Biochemist: The target is Microcystin-dependent protein, or possibly one domain of it, and the binder is a 64-residue minibinder.

Target sequence: MDPFLGEIRVVAFNFVPAGWAACNGASLPINQNQALFALLGTQYGGDGTTTFNLPNLPDAKTHAVAGKDTAAPVHNIIAVNGMFPSRP

Starting binder: SMKIVVFELTRKGSTLPLYVYFLEEMIKKFAKFNNMTYEEVIDDIVEHYEEEGYKVKVIEEELN

Co-folded model of the target and the binder:
Amino acid sequence: MDPFLGEIRVVAFNFVPAGWAACNGASLPINQNQALFALLGTQYGGDGTTTFNLPNLPDAKTHAVAGKDTAAPVHNIIAVNGMFPSRP
Amino acid sequence: SMKIVVFELTRKGSTLPLYVYFLEEMIKKFAKFNNMTYEEVIDDIVEHYEEEGYKVKVIEEELN
Repeated sequence: MDPFLGEIRVVAFNFVPAGWAACNGASLPINQNQALFALLGTQYGGDGTTTFNLPNLPDAKTHAVAGKDTAAPVHNIIAVNGMFPSRP
Repeated sequence: SMKIVVFELTRKGSTLPLYVYFLEEMIKKFAKFNNMTYEEVIDDIVEHYEEEGYKVKVIEEELN
């Protein structure tokens, strides 16, 4: 399964696979995540020189996307590595 | 509120879809980086998942 960079998935499990991060507003170092920083910038926080922040997408918002009637907790994870859409 | 583009992915023989989404701003950034339109980026993502064997439905939504 080859994700696109910045792709967000809704998952029911409580761990974060390698190559992904939880959408919990955490700060990430720019020097290890330059491509993701190019997509997100500092609109979710960070100093823009050393760090930037992930979006904070709490479970309640995500169950509306995954299915309007589900009460089960789900988690948003974002791919920190991945493909870029490109012209053929 | 936050605008998103959702890709509903269904494999053949399954009734249980997988949901993948992007922030609208990411789609716009990909379009700019690749000198593509917004719609061309969406179409490229759709084509990618179709090549992996999914039926794809595109849904534009707003997170509250």

Where do they meet?

Structural biologist: The binder's second strand pairs with the target strand around Ile8, while its helices cover a largely nonpolar surface including target Phe4, Leu39, Phe84 and Pro85. Every structure here, and every gain, loss or tie, is computed rather than measured.

Biochemist: Each round starts from the best binder so far, the parent sequence. Is complex formation favoured or disfavoured by Val20Trp with Ile45Val?

Structural biologist: Neither; predicted formation is about the same, so the parent stays. On the second strand, Trp20 keeps valine's contacts with target Glu7 and Arg9 and also reaches Met1. In the second helix, the smaller Val45 still rests against target Phe4 and Pro85. Both swaps seem to preserve the existing packing.

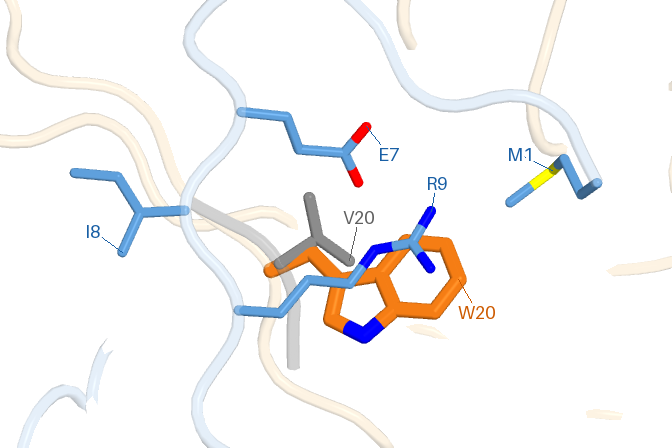
Val20Trp beside target Met1, Glu7 and Arg9, with the old side chain gray, the new one orange and target residues blue. Throughout, dashed lines are the polar contacts of just the one model drawn; some don't hold up in repeat predictions, and the text doesn't count them.

Biochemist: Do Leu23Ala and Glu61Ala impair binding?

Structural biologist: Yes, predicted binding is impaired, and both are dropped. Leu23, on the second strand, lies against target Ile8 and Tyr44, whereas alanine only grazes Tyr44. On the third strand, position 61 loses its faint contact with target Ala64 and Val65. Weaker engagement of Tyr44 may matter, though the swaps aren't separated.

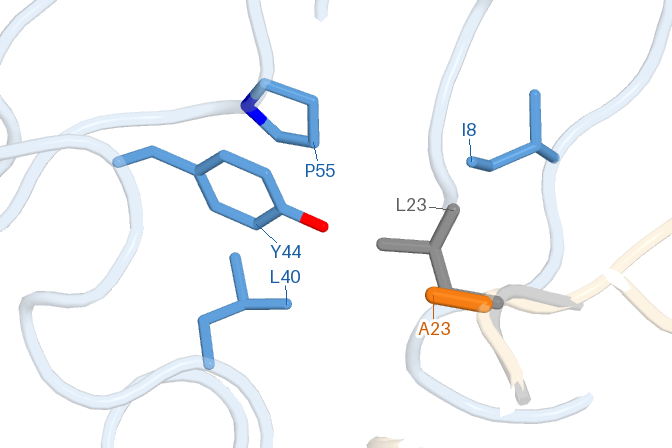
Leu23Ala with target Ile8, Leu40, Tyr44 and Pro55.

Biochemist: In which direction does Tyr49Arg shift affinity?

Structural biologist: Upward; affinity is predicted to rise, and this becomes the parent sequence. Tyr49, in the second helix, touches target Phe4 and hydrogen-bonds to Glu7. Arginine keeps the Phe4 contact, forms a salt bridge with Glu7, reaches Met1 and hydrogen-bonds to the Asp2 backbone. Those gains apparently outweigh having the target's positive Arg9 nearby.

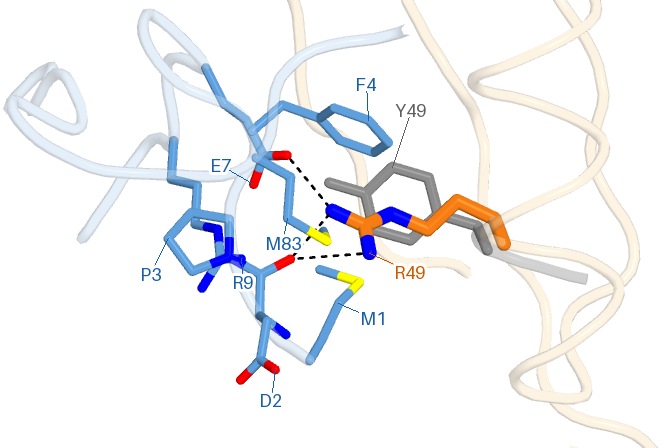
Tyr49Arg with target Met1, Asp2, Phe4, Glu7 and Arg9.

Biochemist: If we swap in Ser14Ile, Tyr21Phe, Leu23Asp and Glu25Lys, does the binder hold on any differently?

Structural biologist: Yes, it is predicted to hold on better, and all four carry forward. Phe21, on the second strand, keeps the backbone bond to target Ile8. Without the hydroxyl it packs against Asn76 instead of hydrogen-bonding to it, and its ring meets nonpolar Ile8, Val10 and Leu57. Asp23 trades leucine's packing for a hydrogen bond to target Tyr44.

In the first helix, Lys25 leans on target Gln43, giving up glutamate's hydrogen bonds to Gln43 and Tyr44. Loop position 14 makes no lasting contact either way. Binder Tyr19 also gains a backbone bond to target Val10, so longer strand pairing may contribute, but no single swap can take the credit.

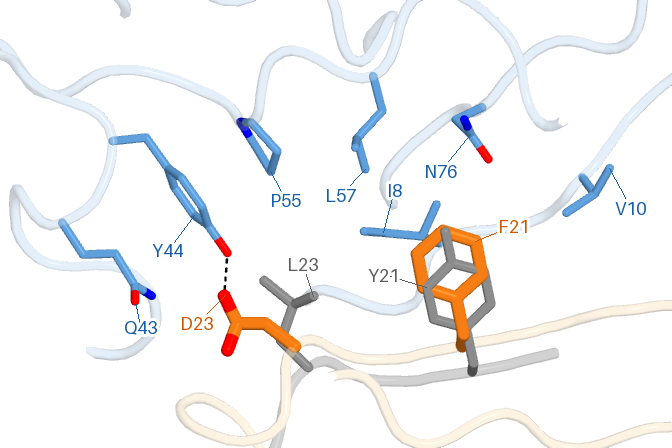
Tyr21Phe and Leu23Asp with target Ile8, Val10, Tyr44, Leu57 and Asn76.

Biochemist: Does the Phe33Leu variant show enhanced affinity over the parent sequence?

Structural biologist: No, predicted affinity is comparable, and the parent stays. Phe33, in the first helix, covers target Ala38 and Leu39, while leucine just brushes Ala38. That suggests the ring's packing here adds little.

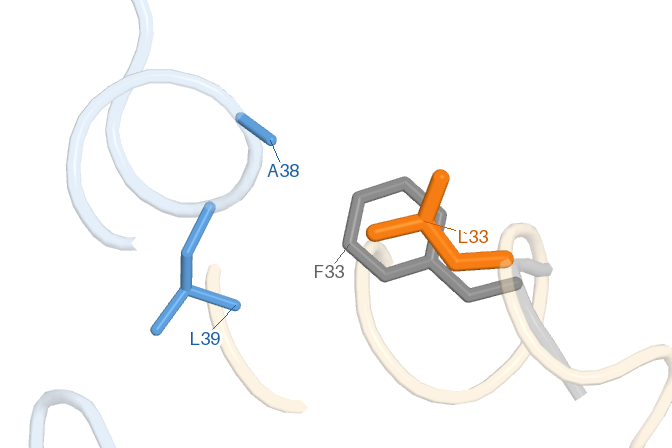
Phe33Leu with target Ala38 and Leu39.

Biochemist: Do Val20Leu, Met26Thr, Phe33Glu and Asp44Ala give the target a stronger partner?

Structural biologist: No, a far weaker one by prediction, so they are discarded. The variant can't be placed reliably, leaving only the old contacts to interpret. Val20 meets target Glu7 and Arg9, and Asp44 meets Pro85 and Ser86. In the first helix, Met26 reaches target Gly6, Leu39 and Leu40, and Phe33 shares Leu39. A short polar threonine and a charged glutamate plausibly suit that greasy patch poorly.

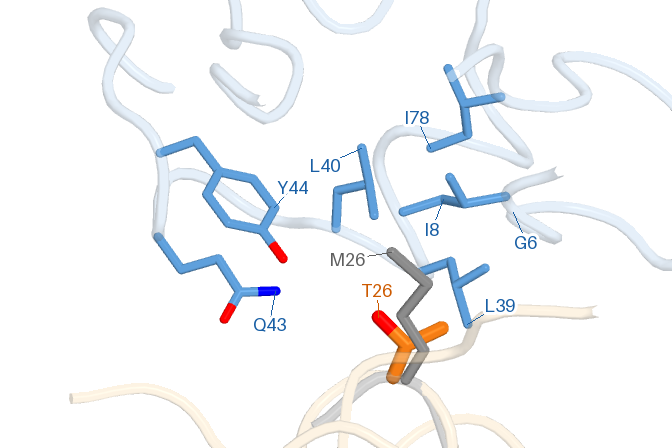
Met26Thr, laid onto the parent's pose, with target Gly6, Leu39 and Leu40.

Biochemist: Is complex formation favoured or disfavoured by Phe22Leu with Ile45Leu?

Structural biologist: Strongly disfavoured in the prediction; the parent stays. Phe22, on the second strand, spans target Phe4, Gly6 and Glu7, but leucine reaches only Glu7. Leu45 keeps target Phe4 and loses Pro85, as binder Asn34 and Val41 also lose Pro85. The flat ring and isoleucine's branching may provide a fit that hydrophobicity alone can't, though either swap could dominate.

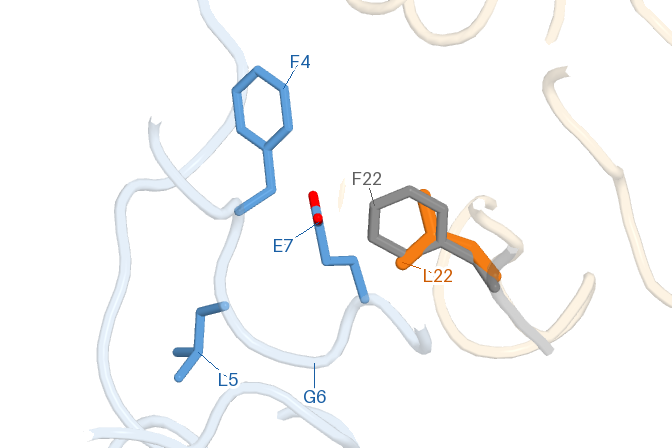
Phe22Leu with target Phe4, Gly6 and Glu7.

Biochemist: Does Ile45Trp alone impair binding?

Structural biologist: Yes, modelled binding is severely impaired, so isoleucine stays. Tryptophan still touches target Phe4 and adds a hydrogen bond to Glu7, but loses Pro85. Binder Val41 and Asp44 stop packing against that proline too. The bulky ring probably keeps the second helix from seating, a cost the new bond doesn't repay.

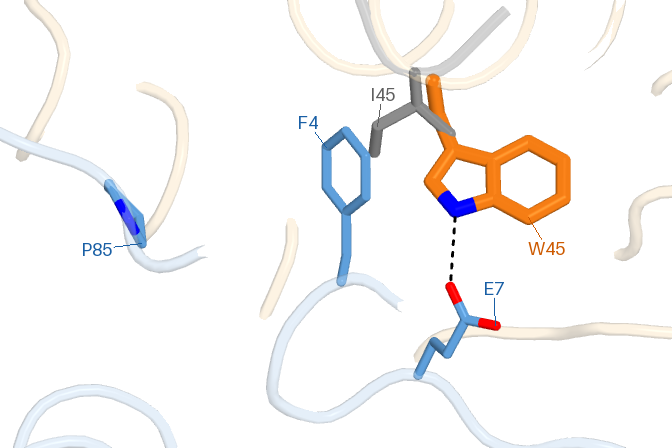
Ile45Trp with target Phe4, Glu7 and Pro85.

Biochemist: Which way does affinity move with Phe33Ile, Met36Asp, Arg49Glu and Glu61Val?

Structural biologist: Downward; predicted affinity drops sharply, and none is kept. No dependable complex emerges. In the parent, Phe33 touches target Ala38 and Leu39, loop residue Met36 touches Ser86, and Glu61 bonds to the Ala64 backbone. Arg49Glu is a natural suspect, since it replaces the salt-bridge partner of target Glu7 with a like charge, but the other swaps may share the blame.

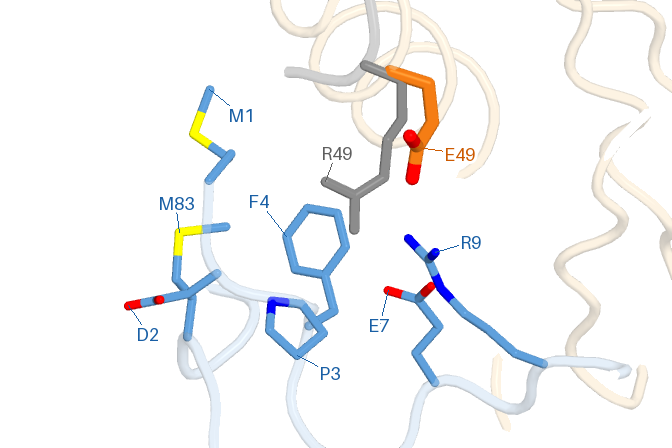
Arg49Glu with target Met1, Asp2, Phe4, Glu7 and Arg9.

Biochemist: With Leu63Ile swapped in, does the binder hold on any differently?

Structural biologist: Not really; the expected hold is much as before, and the parent stays. Leu63, on the third strand, contacts target Thr62, whereas isoleucine only skims Leu57. The Thr62 contact appears dispensable.

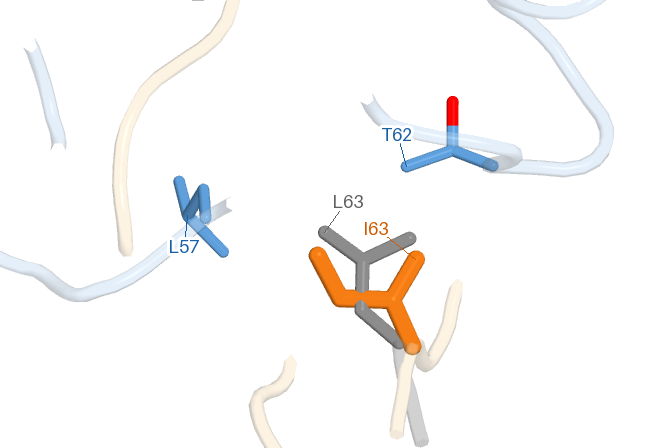
Leu63Ile with target Leu57 and Thr62.

Biochemist: Does a variant with Phe22Met, Phe30Glu, Met36Gln and Glu52Asp show enhanced affinity?

Structural biologist: No, computed affinity is greatly diminished, and the variant is set aside. Its position on the target is too uncertain to read contacts from. The parent's Phe30, in the first helix, sits among target Leu39, Phe84 and Pro85, where burying a carboxylate should be costly. The Phe22 ring goes too, and the other swaps alter residues touching target Ser86 and Met1, so the cause isn't isolated.

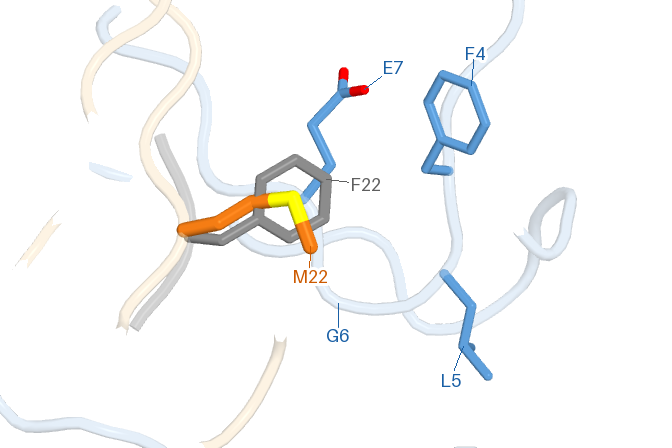
Phe22Met, laid onto the parent's pose, with target Phe4, Gly6 and Glu7.

Biochemist: Would Leu9Ala with Phe21Met make a stronger partner than the parent sequence?

Structural biologist: No, a much weaker one is predicted, and neither is kept. Leu9, on the first strand, contacts target Met1, which alanine doesn't hold. Met21 retains the backbone bond and packing on target Ile8 and Val10, but loses Leu57 and Asn76. Binder Glu52 also loses its bond to target Asp2. Strand pairing seems insufficient without the surrounding side-chain packing.

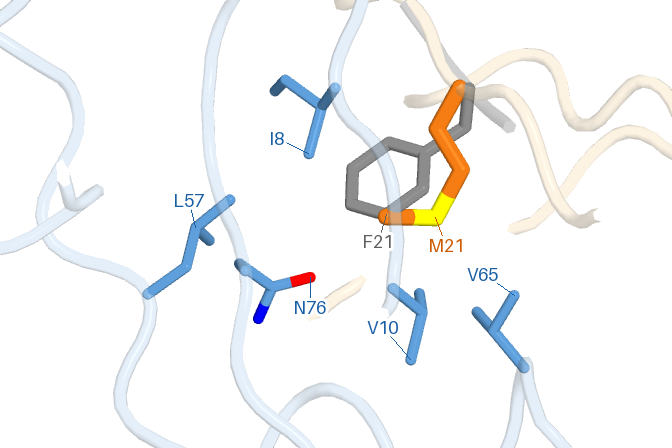
Phe21Met with target Ile8, Val10, Leu57 and Asn76.

Biochemist: Do His48Ile and Glu52Asn favour or disfavour complex formation?

Structural biologist: They heavily disfavour it in the model, so the parent stays. Both sit in the second helix, where His48 lies against target Phe4 and Met83, and Glu52 touches Met1 and bonds to the Asp2 backbone. Neither replacement keeps a stable contact, and the binder shifts on the target. One or both original residues may help fix its orientation.

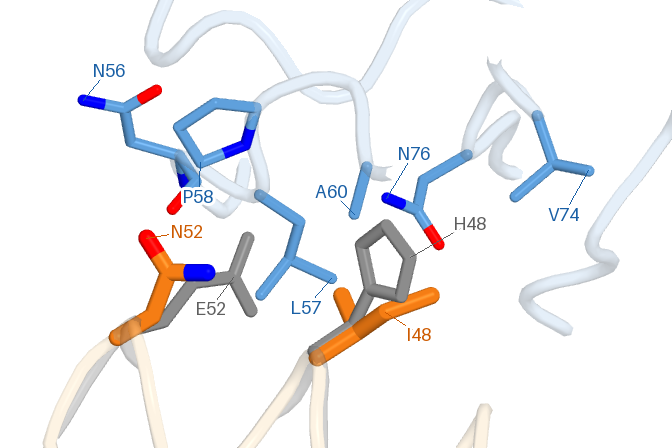
His48Ile and Glu52Asn, with the parent laid onto the variant's pose, near target Asn56, Leu57, Pro58 and Asn76.

Biochemist: Is binding impaired by Tyr19Leu with Asp44Ala?

Structural biologist: No, predicted binding improves, and both join the parent sequence. Leu19, on the second strand, keeps the backbone bond and packing with target Val10 but gives up Val65. In the second helix, Ala44 loses aspartate's bond to the target Ser86 backbone and scarcely meets Pro85, while binder Glu47 gains contact with Pro88. The contacts don't readily explain the improvement, although alanine's preference for helices might help.

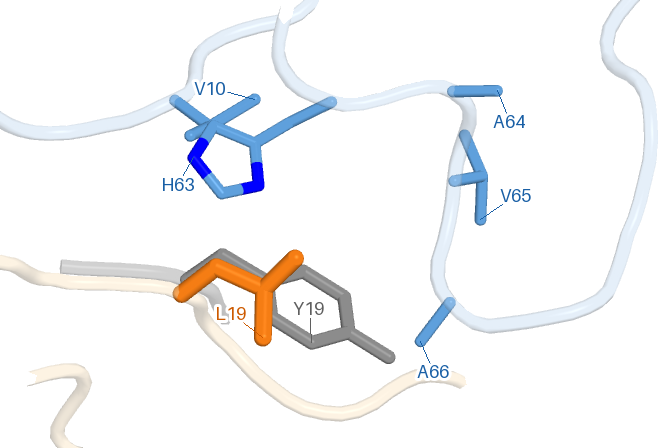
Tyr19Leu with target Val10, His63 and Val65.

Biochemist: In which direction do Leu19Trp and Val41Tyr shift affinity?

Structural biologist: Downward; a large drop is predicted, and the parent stays. Trp19 keeps target Val10 and adds Val65, while Tyr41, in the second helix, still meets Pro85. However, binder Phe33 loses target Ala38 and Phe84, and Met36 loses Ser86. The extra bulk may disturb neighbouring packing, though these contacts only partly explain so large a loss.

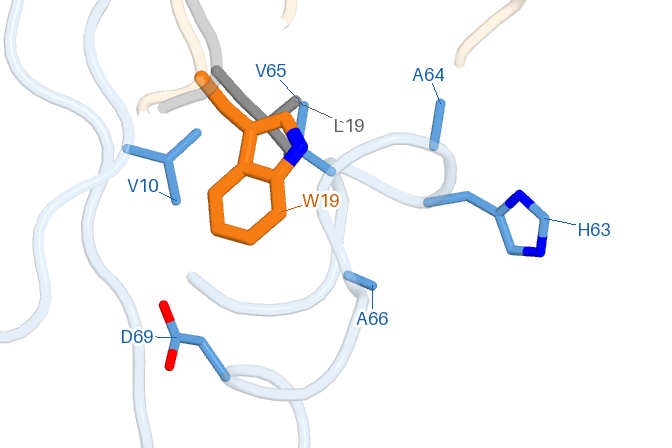
Leu19Trp with target Val10, His63 and Val65.

Biochemist: If we swap in Phe21Val, Phe22Asp, Ile45Leu and Tyr54Trp, does the hold change?

Structural biologist: Yes, the binder is predicted to hold far less well, and the swaps are dropped. No trustworthy arrangement appears. In the parent, Phe21 covers target Ile8, Val10, Leu57 and His63, Phe22 and Ile45 share Phe4, and loop residue Tyr54 touches Met1. Losing both strand rings, one to a charge near target Glu7, plausibly undermines the centre of the interface.

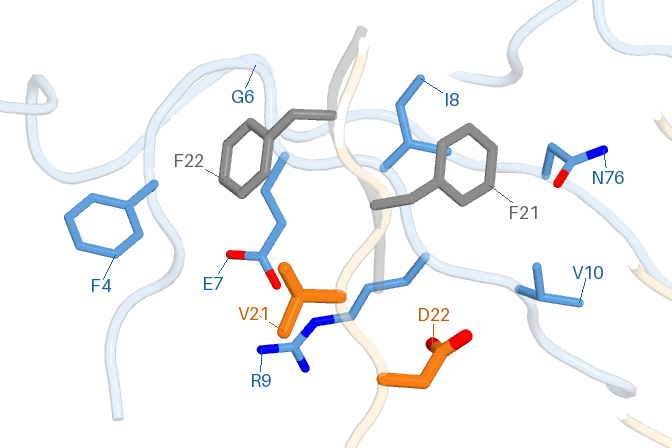
Phe21Val and Phe22Asp with target Phe4, Glu7, Ile8 and Val10.

Biochemist: Which design is best overall?

Structural biologist: The one from round fourteen, predicted to bind far better than the start, with a confidently modelled interface. It carries Ser14Ile, Tyr19Leu, Tyr21Phe, Leu23Asp, Glu25Lys, Asp44Ala and Tyr49Arg.

Final sequence: SMKIVVFELTRKGITLPLLVFFDEKMIKKFAKFNNMTYEEVIDAIVEHREEEGYKVKVIEEELN

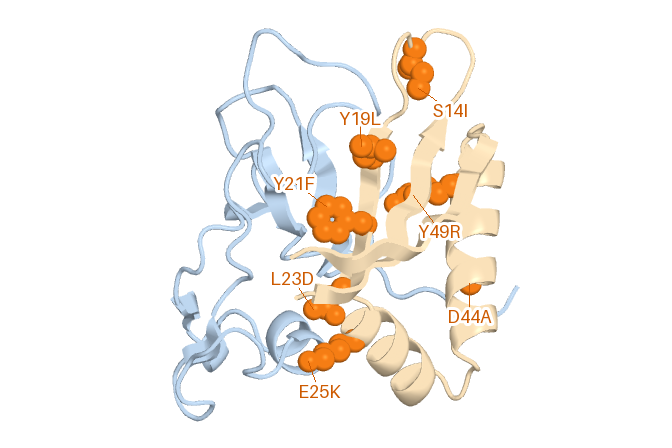
The whole final complex, with the target pale blue, the binder pale orange and side chains that differ from the start as orange spheres.

Biochemist: So what does this target want from a binder?

Structural biologist: The predictions favour a strand whose positions 19 and 21 pair with target Val10 and Ile8, with phenylalanines at 21 and 22 and a residue at 23 that engages target Tyr44. They favour nonpolar Met26 and Phe30 against target Leu39, and His48 and Glu52 beside the target's first few residues. Those preferences are inferred from combined swaps. The clearest single-swap evidence supports arginine at binder position 49, facing target Glu7, and a compact side chain such as isoleucine at 45, between target Phe4 and Pro85.

Binder positions 20, 33, 44 and 63 accept at least some change. The predictions argue against tryptophan at 45 and, less directly, against acids at 22, 30 or 49, removing the strand's phenylalanine rings, or enlarging 19 and 41 together.